Side-chain substitutions in a minibinder against a VOC domain-containing protein

The target was a VOC domain-containing protein from Actinomycetota, modelled with the sequence: MLHHIELWVADLAASTSTLGWLLTQLGFEIDSTWPQGTSYRCADFYIVLESGPDVLPARHERCRPGLNHLAFTAGSREDVEHLAGQAVQRGFELLFPQLHPFAGGAQHYAAYLADPSGFEIELVARDDKQ

The starting design was a 68-residue minibinder: MTREERVRAFAKDIVDYLRYEGMNEITPDQLEWLRQQFDPEELARHLEIVAEQMPEVNAERAARRGAQ

Structure prediction before any mutation:
């Protein structure tokens, strides 16, 4: 059982405006805030966005050993489309737009998003028989 | 958009998916969806373009590994 994840970001204000906002739309609530970070909680699990003194001034590098992307269950197919549209207005890029919403295959309804900091986020519909 | 432009746009997105997700070829489930979108001749053209572009993707991967 996963207890929490910490995501280190070079620009906390920017990532709060994009990734932090997205977490709240996915049902996370802000749990605590301090000068260098914010914790987002969903039940017994939380995600920290943090820009502390050891964070390098760089984009996230998906190809280094570590985090390639995160995927979230984001409700119905309609919820995925609504949220992906809002995310684009917030500065995310919709990846693989010609393949959307089946870039991952016929049985996988999802939106693939890239934030300005280099993170990839996948929003997956809970039921693809809609 | 012309037929040629559509073929190139889809092929580019297939290559981009493979690049982003670290894959060398599409899965059977992706192929199933593509078969629903394109007749066999069109699908063959998309996959030919993908095959032509994957060497460059693999060269990029090798260069990235060598730069570390």
């Amino acid at each position: 059982m996963l207890h929490h994840i910490e995501l280190w970001v070079a620009d906390l204000a920017a990532s709060t405006s994009t990734l932090g906002w997205l977490l709240t739309q996915l049902g996370f609530e802000i749990d605590s805030t301090w000068p260098q970070g914010t914790s987002y909680r969903c039940a017994d699990f939380y995600i920290v966005l943090e820009s502390g003194p050891d964070v390098l001034p760089a984009r996230h590098e998906r190809c280094r050993p570590g985090l390639n992307h995160l995927a979230f269950t984001a409700g119905s197919r309609e919820d995925v489309e609504h949220l992906a549209g809002q995310a684009v207005q917030r500065g995310f890029e919709l990846l693989f737009p010609q393949l959307h919403p089946f870039a991952g295959g016929a049985q996988h309804y999802a939106a693939y998003l890239a934030d300005p900091s280099g993170f990839e986020i996948e929003l997956v519909a809970r039921d693809d028989k809609q | 958009m012309t037929r040629e432009e559509r073929v190139r746009a889809f092929a580019k997105d297939i290559v981009d998916y493979l690049r982003y997700e670290g894959m060398n070829e599409i899965t059977p489930d992706q192929l199933e969806w593509l078969r629903q979108q394109f007749d066999p001749e069109e699908l063959a053209r998309h996959l030919e373009i993908v095959a032509e572009q994957m060497p460059e993707v693999n060269a990029e991967r090798a260069a990235r590994r060598g730069a570390q």

All structures and binding outcomes described here came from computation, and none was measured experimentally.

The first variant combined p.Glu21Met and p.Glu32Val. In the binder's first helix, Glu21 lay close to the like charge of target Glu120, while Glu32, in the second helix, rested against target Ala106. The pair was predicted to improve binding, and the variant became the incumbent, the design on which further substitutions were made. Met21 lay against target Tyr112, and Val32 kept the Ala106 contact. Relief of repulsion between carboxylates was a plausible reason, although neither substitution was tested alone.

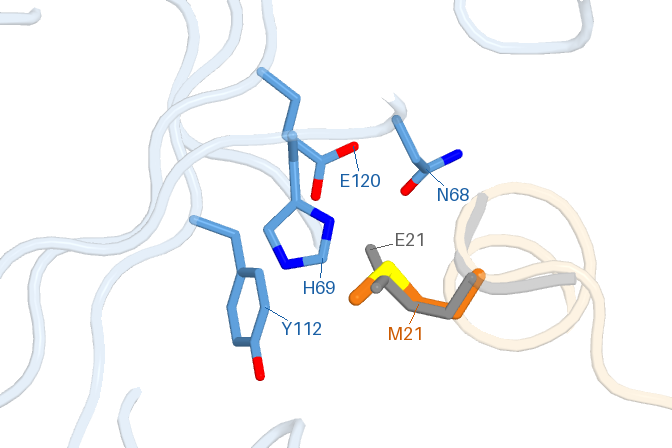
The p.Glu21Met site, with the old side chain in gray, the new one in orange, and target Asn68, His69, Tyr112 and Glu120 in blue. Dashes in these pictures mark polar contacts in a single prediction; only those that persist from model to model count as bonds in the text.

Next, p.Tyr17Phe and p.Tyr20Phe removed hydroxyl groups from the first helix. Tyr17 had touched target Phe96, Ala103, Gly104 and Tyr112; Tyr20 had met target Arg62, Leu95 and Phe96, with a backbone hydrogen bond to Arg62. This variant outperformed the incumbent in silico and replaced it. Phe17 had the same neighbours as before, whereas Phe20 exchanged its packing against Arg62 for target His69, Tyr112 and Glu120 while retaining the backbone bond. Without its hydroxyl, the ring may have settled more readily into this partly aromatic site.

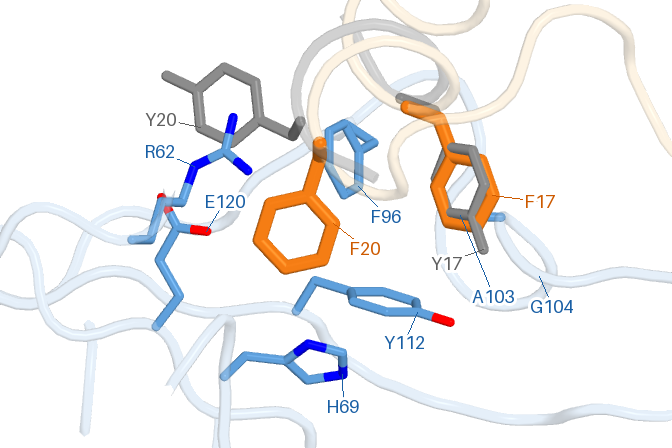
The substitutions p.Tyr17Phe and p.Tyr20Phe among target Arg62, His69, Phe96, Ala103, Gly104, Tyr112 and Glu120.

The substitutions p.Phe10Tyr and p.Phe20Asn altered a first-helix ring lying against target Gln98 and Leu99, along with the newly placed Phe20. Predicted binding was essentially unchanged, and the incumbent stayed. Tyr10 touched only Gln98. Asn20 kept target Phe96 and formed hydrogen bonds to target Arg62 and Glu120, while binder Met21 lost target His69, its partner in the incumbent. The new polar bonds may have compensated for the lost packing.

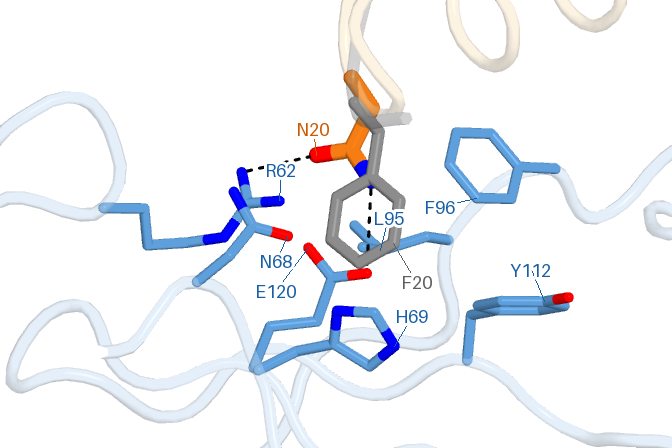
The p.Phe20Asn site with target Arg62, His69, Phe96, Tyr112 and Glu120.

In the variant carrying p.Arg19Glu and p.Met21Gln, the residues replaced were a first-helix arginine that only grazed target Arg62 and the methionine against target His69. It underperformed in silico and was discarded. Glu19 had no stable partner, Gln21 traded His69 for a hydrogen bond to target Glu120, and binder Phe20 gained packing against Arg62. Nonpolar contact may have served position 21 better, though the charge reversal at position 19 could also have mattered.

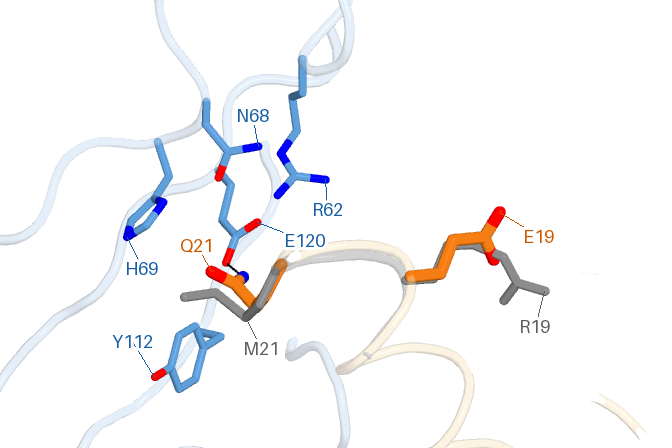
The substitutions p.Met21Gln and p.Arg19Glu with target Arg62, Asn68, His69, Tyr112 and Glu120.

Another variant paired p.Arg19Ser, at the same peripheral arginine, with p.Asp29Glu. From the second helix, Asp29 had nestled against the target loop of Gly105, Ala106 and Gln107, its side chain hydrogen bonding to the backbone of Ala106 and Gln107. The combination was predicted to impair binding. Ser19 still brushed target Arg62, but Glu29 retained only a backbone-to-backbone bond with Ala106. Binder Gln30 also lost target Gly105, and binder Phe20 lost target Leu95. The extra methylene probably carried the carboxylate beyond the loop's amides.

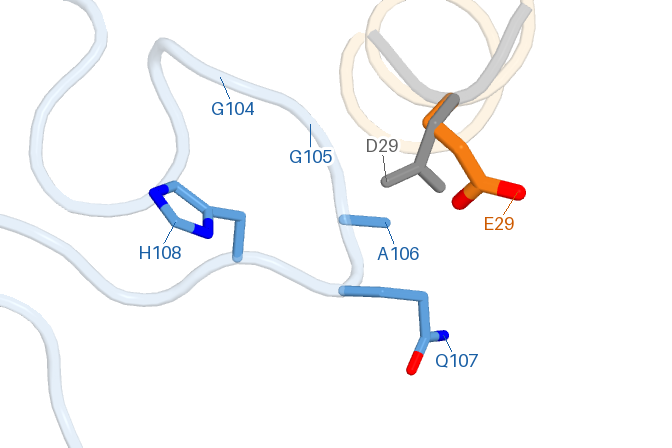
The p.Asp29Glu site beside target residues Gly104 to His108.

With p.Ile14Pro and p.Phe20Leu, the changes fell on a first-helix isoleucine touching target Leu99 and on the ring beside target His69, Phe96 and Tyr112. The variant underperformed severely in silico. It could not be placed reliably on the target, so no new contacts could be assigned. Proline lacks the amide hydrogen that a helix relies on and may have disrupted this one, leaving the leucine's effect unknown.

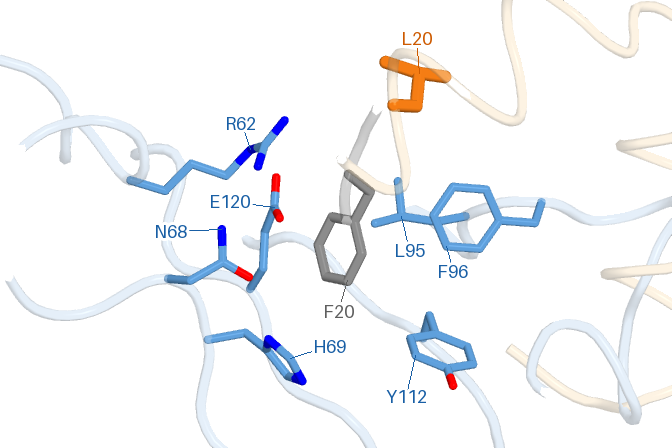
The p.Phe20Leu site, with the variant laid onto the earlier design's pose, near target Arg62, His69, Phe96 and Tyr112.

The pair p.Phe10Ile and p.Trp33Gly removed the ring against target Gln98 and Leu99 and a second-helix indole against target Leu99, Phe102 and Ala106. In silico, the variant was about level with the incumbent, which was retained. Ile10 kept Gln98, Gly33 scarcely reached Ala106, and binder Asp13 and Phe20 lost target Pro97 and Leu95, respectively. The contacts did not explain why so much packing was dispensable.

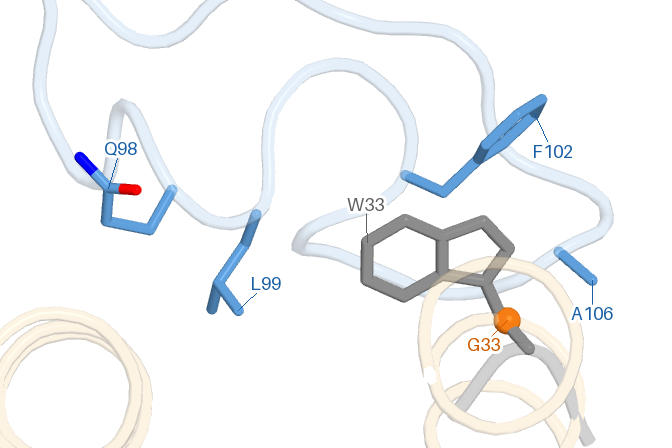
The p.Trp33Gly site with target Gln98, Leu99, Phe102 and Ala106.

The substitutions p.Ala9Leu and p.Ile14Gln both lay in the first helix, facing a short target helix where Ala9 touched Gln98 and Ile14 touched Leu99. Together they were predicted to improve binding, and both passed into the new incumbent. Each new residue kept its predecessor's partner. Leucine may have covered more of Gln98, or glutamine may have suited a partly exposed edge, but the contacts did not settle the cause.

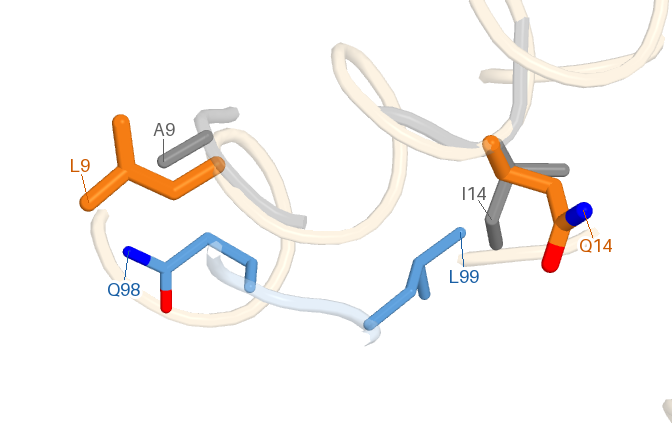
The substitutions p.Ala9Leu and p.Ile14Gln opposite target Gln98 and Leu99.

Then came p.Asp13Met with p.Phe20Ser. Asp13, in the first helix, had lain along target Phe96, Pro97, Gln98 and Leu99 and hydrogen bonded to the Gln98 backbone. Phe20 at this stage touched target His69, Phe96, Tyr112 and Glu120, with backbone bonds to target Arg62 and Asn68. A large impairment of binding was predicted. Met13 preserved the packing without the hydrogen bond, while Ser20 bonded to Arg62 and Glu120 but left His69 and Tyr112. Binder Gln14 and Arg64 also lost target Leu99 and Cys63, respectively. Since asparagine had been tolerated at position 20 with similar contacts, the missing Asp13 bond was a likely contributor.

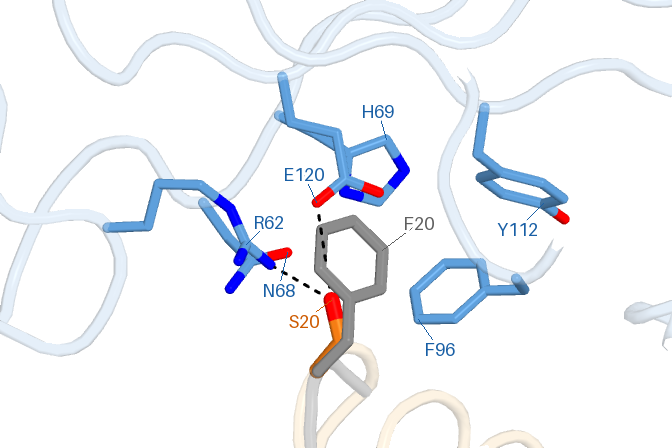
The p.Phe20Ser site among target Arg62, Asn68, His69, Phe96, Tyr112 and Glu120.

A further variant introduced p.Leu9Pro and p.Asp16Tyr at first-helix residues touching target Gln98 and Phe96, respectively. It underperformed the incumbent in silico. Both contacts survived, but binder Asp13 no longer reached target Pro97. Proline may have distorted the helix a turn before Asp13, although a cost from the bulkier Tyr16 could not be excluded.

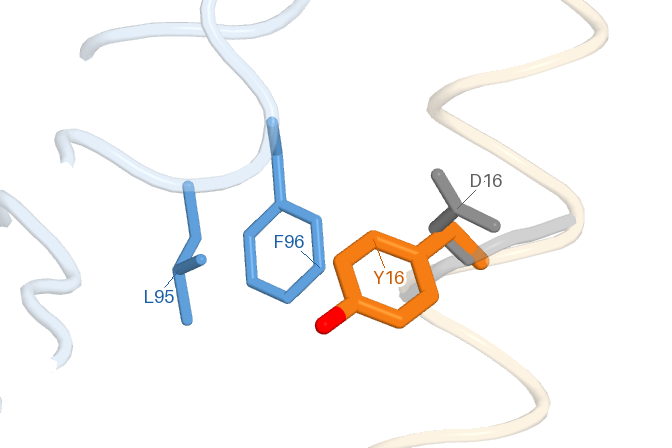
The p.Asp16Tyr site next to target Leu95 and Phe96.

The reversion p.Gln14Ile, beside target Leu99, accompanied p.Phe20Trp, which enlarged the ring against target His69 and Tyr112. These substitutions were predicted to impair binding greatly. Ile14 still met Leu99. Trp20 hydrogen bonded to target Glu120 and leaned on target Arg62 and Leu95, but neither it nor binder Met21 touched His69. The indole was perhaps too large for the phenyl ring's seat, and the reversion may have undone part of the earlier gain.

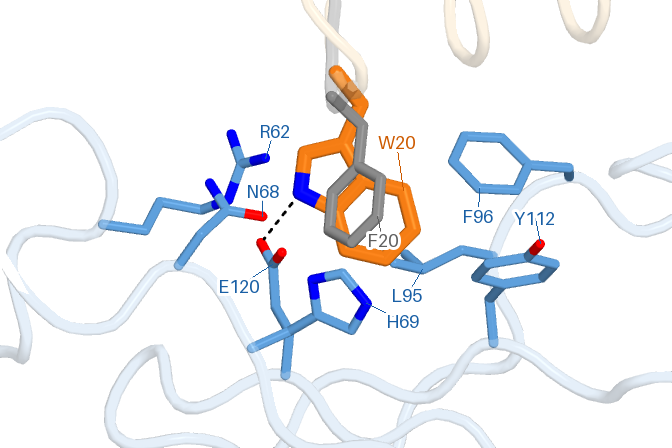
The p.Phe20Trp site with target Arg62, His69, Leu95, Phe96, Tyr112 and Glu120.

In the next variant, p.Phe10Ala shortened a side chain that by then touched only target Gln98, and p.Phe17Met replaced the ring against target Phe96, Ala103, Gly104 and Tyr112. Computed binding remained comparable, and neither change was adopted. Ala10 made only glancing contact, while Met17 kept all of the ring's partners except Gly104. Binder Met21 lost target His69, and binder Trp33 exchanged packing against target Leu99 for a bond to its backbone and contact with target Pro101. Flexible, nonpolar methionine appeared to be a reasonable stand-in for the ring.

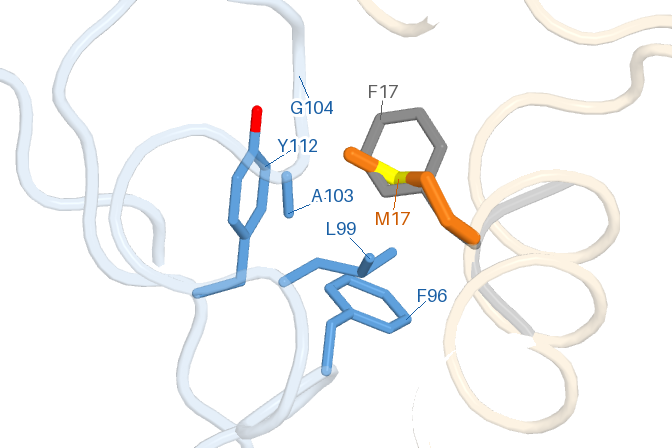
The p.Phe17Met site among target Phe96, Leu99, Ala103, Gly104 and Tyr112.

The substitutions p.Asp13Glu and p.Phe20Tyr lengthened the carboxylate side chain bonded to target Gln98 and restored the hydroxyl on the ring beside target His69. In silico, the result underperformed the incumbent. Glu13 kept its contacts and added a bond to the target Leu99 backbone, and binder Trp33 rearranged as in the preceding variant. Tyr20 returned to target Arg62, Leu95 and Phe96, away from His69 and Tyr112. That displacement offered the more evident explanation, though it was not isolated.

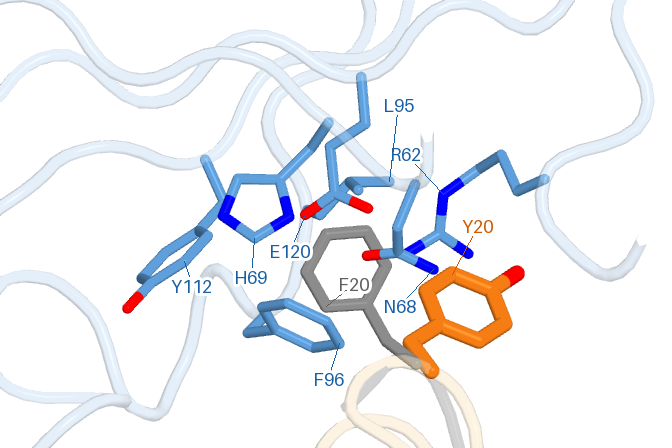
The p.Phe20Tyr site with target Arg62, His69, Leu95, Phe96, Tyr112 and Glu120.

The combination of p.Phe17Gln and p.Trp33Phe changed the ring spanning target Phe96, Ala103, Gly104 and Tyr112 and the indole against target Leu99, Phe102 and Ala106. It was predicted to impair binding. Phe33 preserved the indole's contacts, whereas Gln17 lost Gly104 and Tyr112. As even glycine had been tolerated at position 33, a polar amide in the nonpolar site at position 17 was the likelier cause.

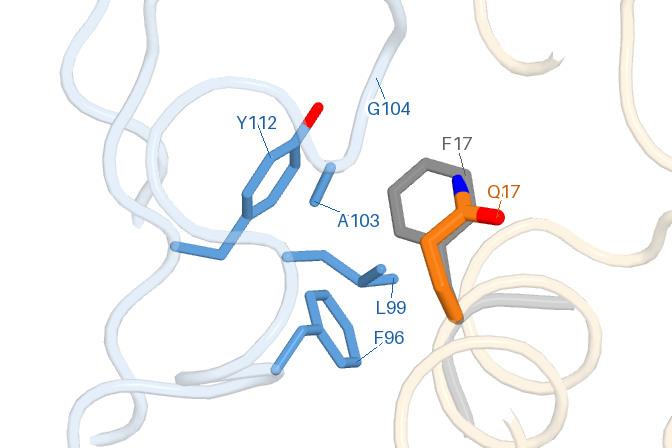
The p.Phe17Gln site facing target Phe96, Leu99, Ala103, Gly104 and Tyr112.

Another variant joined p.Phe20Tyr, at the ring against target His69 and Tyr112, to p.Asp29Ser, at the aspartate bonded to target Ala106 and Gln107. This design underperformed in silico. Tyr20 again left His69 and Tyr112, and binder Met21 also lost His69. Ser29 still bonded to Ala106 but no longer reached Gln107. The recurring shift suggested that the hydroxyl fitted poorly, while a looser hold on the loop may have added to the cost.

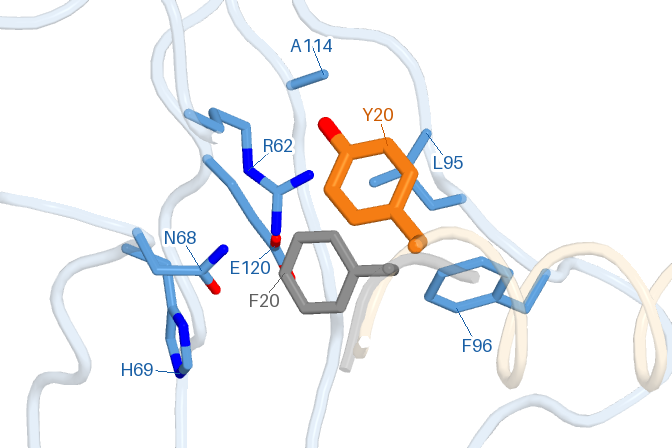
The p.Phe20Tyr site near target Arg62, His69, Leu95, Phe96, Ala114 and Glu120.

With p.Asp13Phe and p.Arg19Glu, an aromatic ring replaced the aspartate lying along target Phe96 to Leu99, and an acid replaced the arginine skimming target Arg62. Binding was predicted to be severely impaired, and modelling gave no dependable arrangement of the complex. Phenylalanine could not reproduce the hydrogen bond to target Gln98 and may have crowded that segment, although Glu19 had also appeared in an earlier underperforming variant.

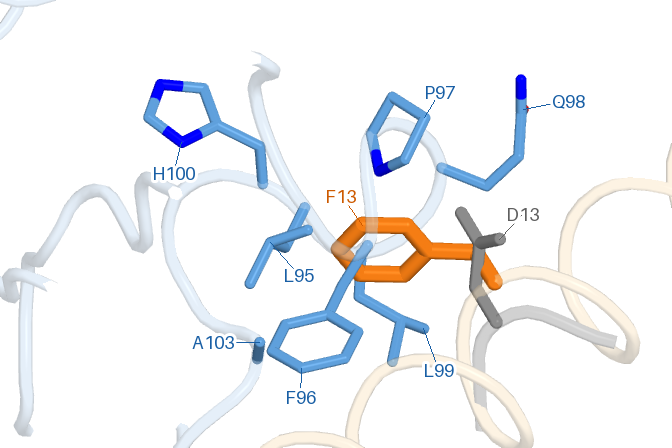
The p.Asp13Phe site, with the variant laid onto the earlier design's pose, beside target Leu95 to His100 and Ala103.

The substitutions p.Arg19Tyr and p.Leu34Ala affected residues of the first and second helices that lightly touched target Arg62 and Leu99, respectively. The variant underperformed by a wide margin in silico. Neither new residue held a steady contact, and the binder shifted, separating its Asp13 from target Pro97 and its Phe20 from target His69 and Tyr112. Leu34 or Arg19 may have supported the binder's own structure, and thereby the placement of its contact residues.

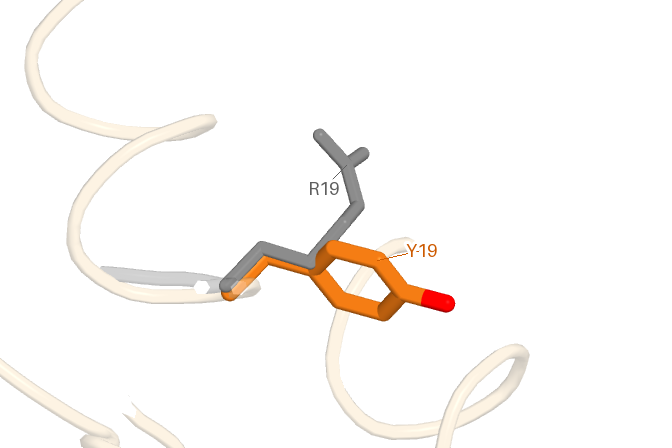
The p.Arg19Tyr site, with the old binder laid onto the new pose and no target residue close enough to be drawn.

Next, p.Phe17Arg put a charge in place of the ring against target Phe96 and Tyr112, while p.Asp29Ala removed the carboxylate bonded to target Ala106 and Gln107. The pair was predicted to impair binding sharply. Arg17 reached target Leu99 and bonded to the target Ala103 backbone but lost Gly104 and Tyr112, and Ala29 kept only the main-chain bond to Ala106. Binder Phe20 left target His69 and Tyr112, while binder Met21 moved from His69 to Tyr112. Disturbance of both the aromatic site and the loop probably accounted for the loss.

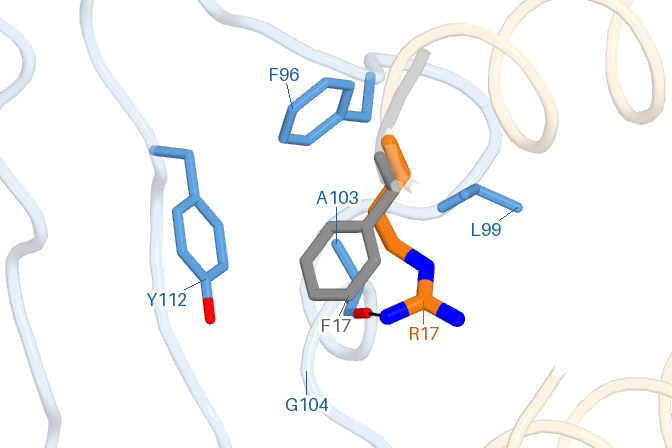
The p.Phe17Arg site with target Phe96, Leu99, Ala103, Gly104 and Tyr112.

The same ring against target Tyr112 and the same loop-binding aspartate were changed by p.Phe17Leu and p.Asp29Thr. In silico, this variant greatly underperformed the incumbent. Leu17 touched target Phe96, Leu99 and Ala103 but missed Tyr112, which methionine had reached. Thr29 kept target Gly105 and the main-chain bond without any side-chain hydrogen bond, and binder Met21 lost target His69. Hydrophobicity alone may have been insufficient at position 17, though its effect could not be separated from the loss of Asp29.

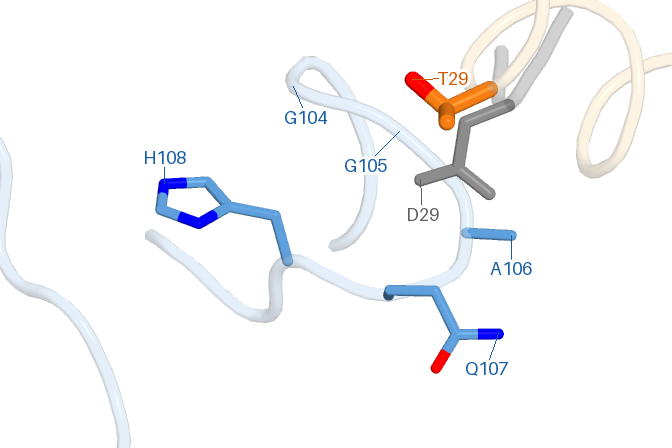
The p.Asp29Thr site alongside target residues Gly104 to His108.

The best design overall thus carried p.Ala9Leu, p.Ile14Gln, p.Tyr17Phe, p.Tyr20Phe, p.Glu21Met and p.Glu32Val. It far outperformed the starting design in silico, and its interface was predicted with confidence. Its sequence was: MTREERVRLFAKDQVDFLRFMGMNEITPDQLVWLRQQFDPEELARHLEIVAEQMPEVNAERAARRGAQ

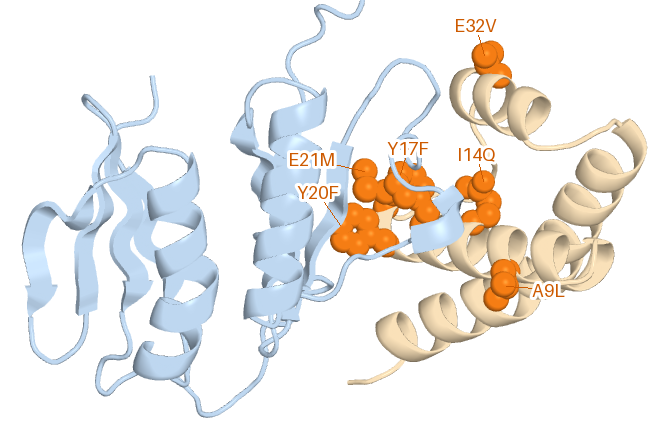
The whole final complex, with the target in pale blue, the binder in pale orange and the side chains that differ from the start as orange spheres.

Although substitutions always came in pairs, the predictions as a whole favored a nonpolar cluster at binder positions 17, 20 and 21 against target His69, Phe96 and Tyr112. Position 17 was best served by a hydrophobic side chain reaching Tyr112, as phenylalanine and methionine did. Position 20 favored phenylalanine, with asparagine tolerated, and position 21 favored methionine over an acid or amide near target Glu120. Aspartates at binder positions 13 and 29 flanked this cluster and bonded to the target backbone at Gln98 and at Ala106 and Gln107, respectively; every variant replacing either underperformed in silico.

At the binder's edges, the predictions favored keeping Leu9 with Gln14 and accepted Val32, while positions 10 and 33 tolerated much smaller side chains. They argued against proline in the first helix, glutamine, arginine or leucine at position 17, and tyrosine, tryptophan or serine at position 20. They also favored retaining binder Arg19 and Leu34, despite how little either touched the target.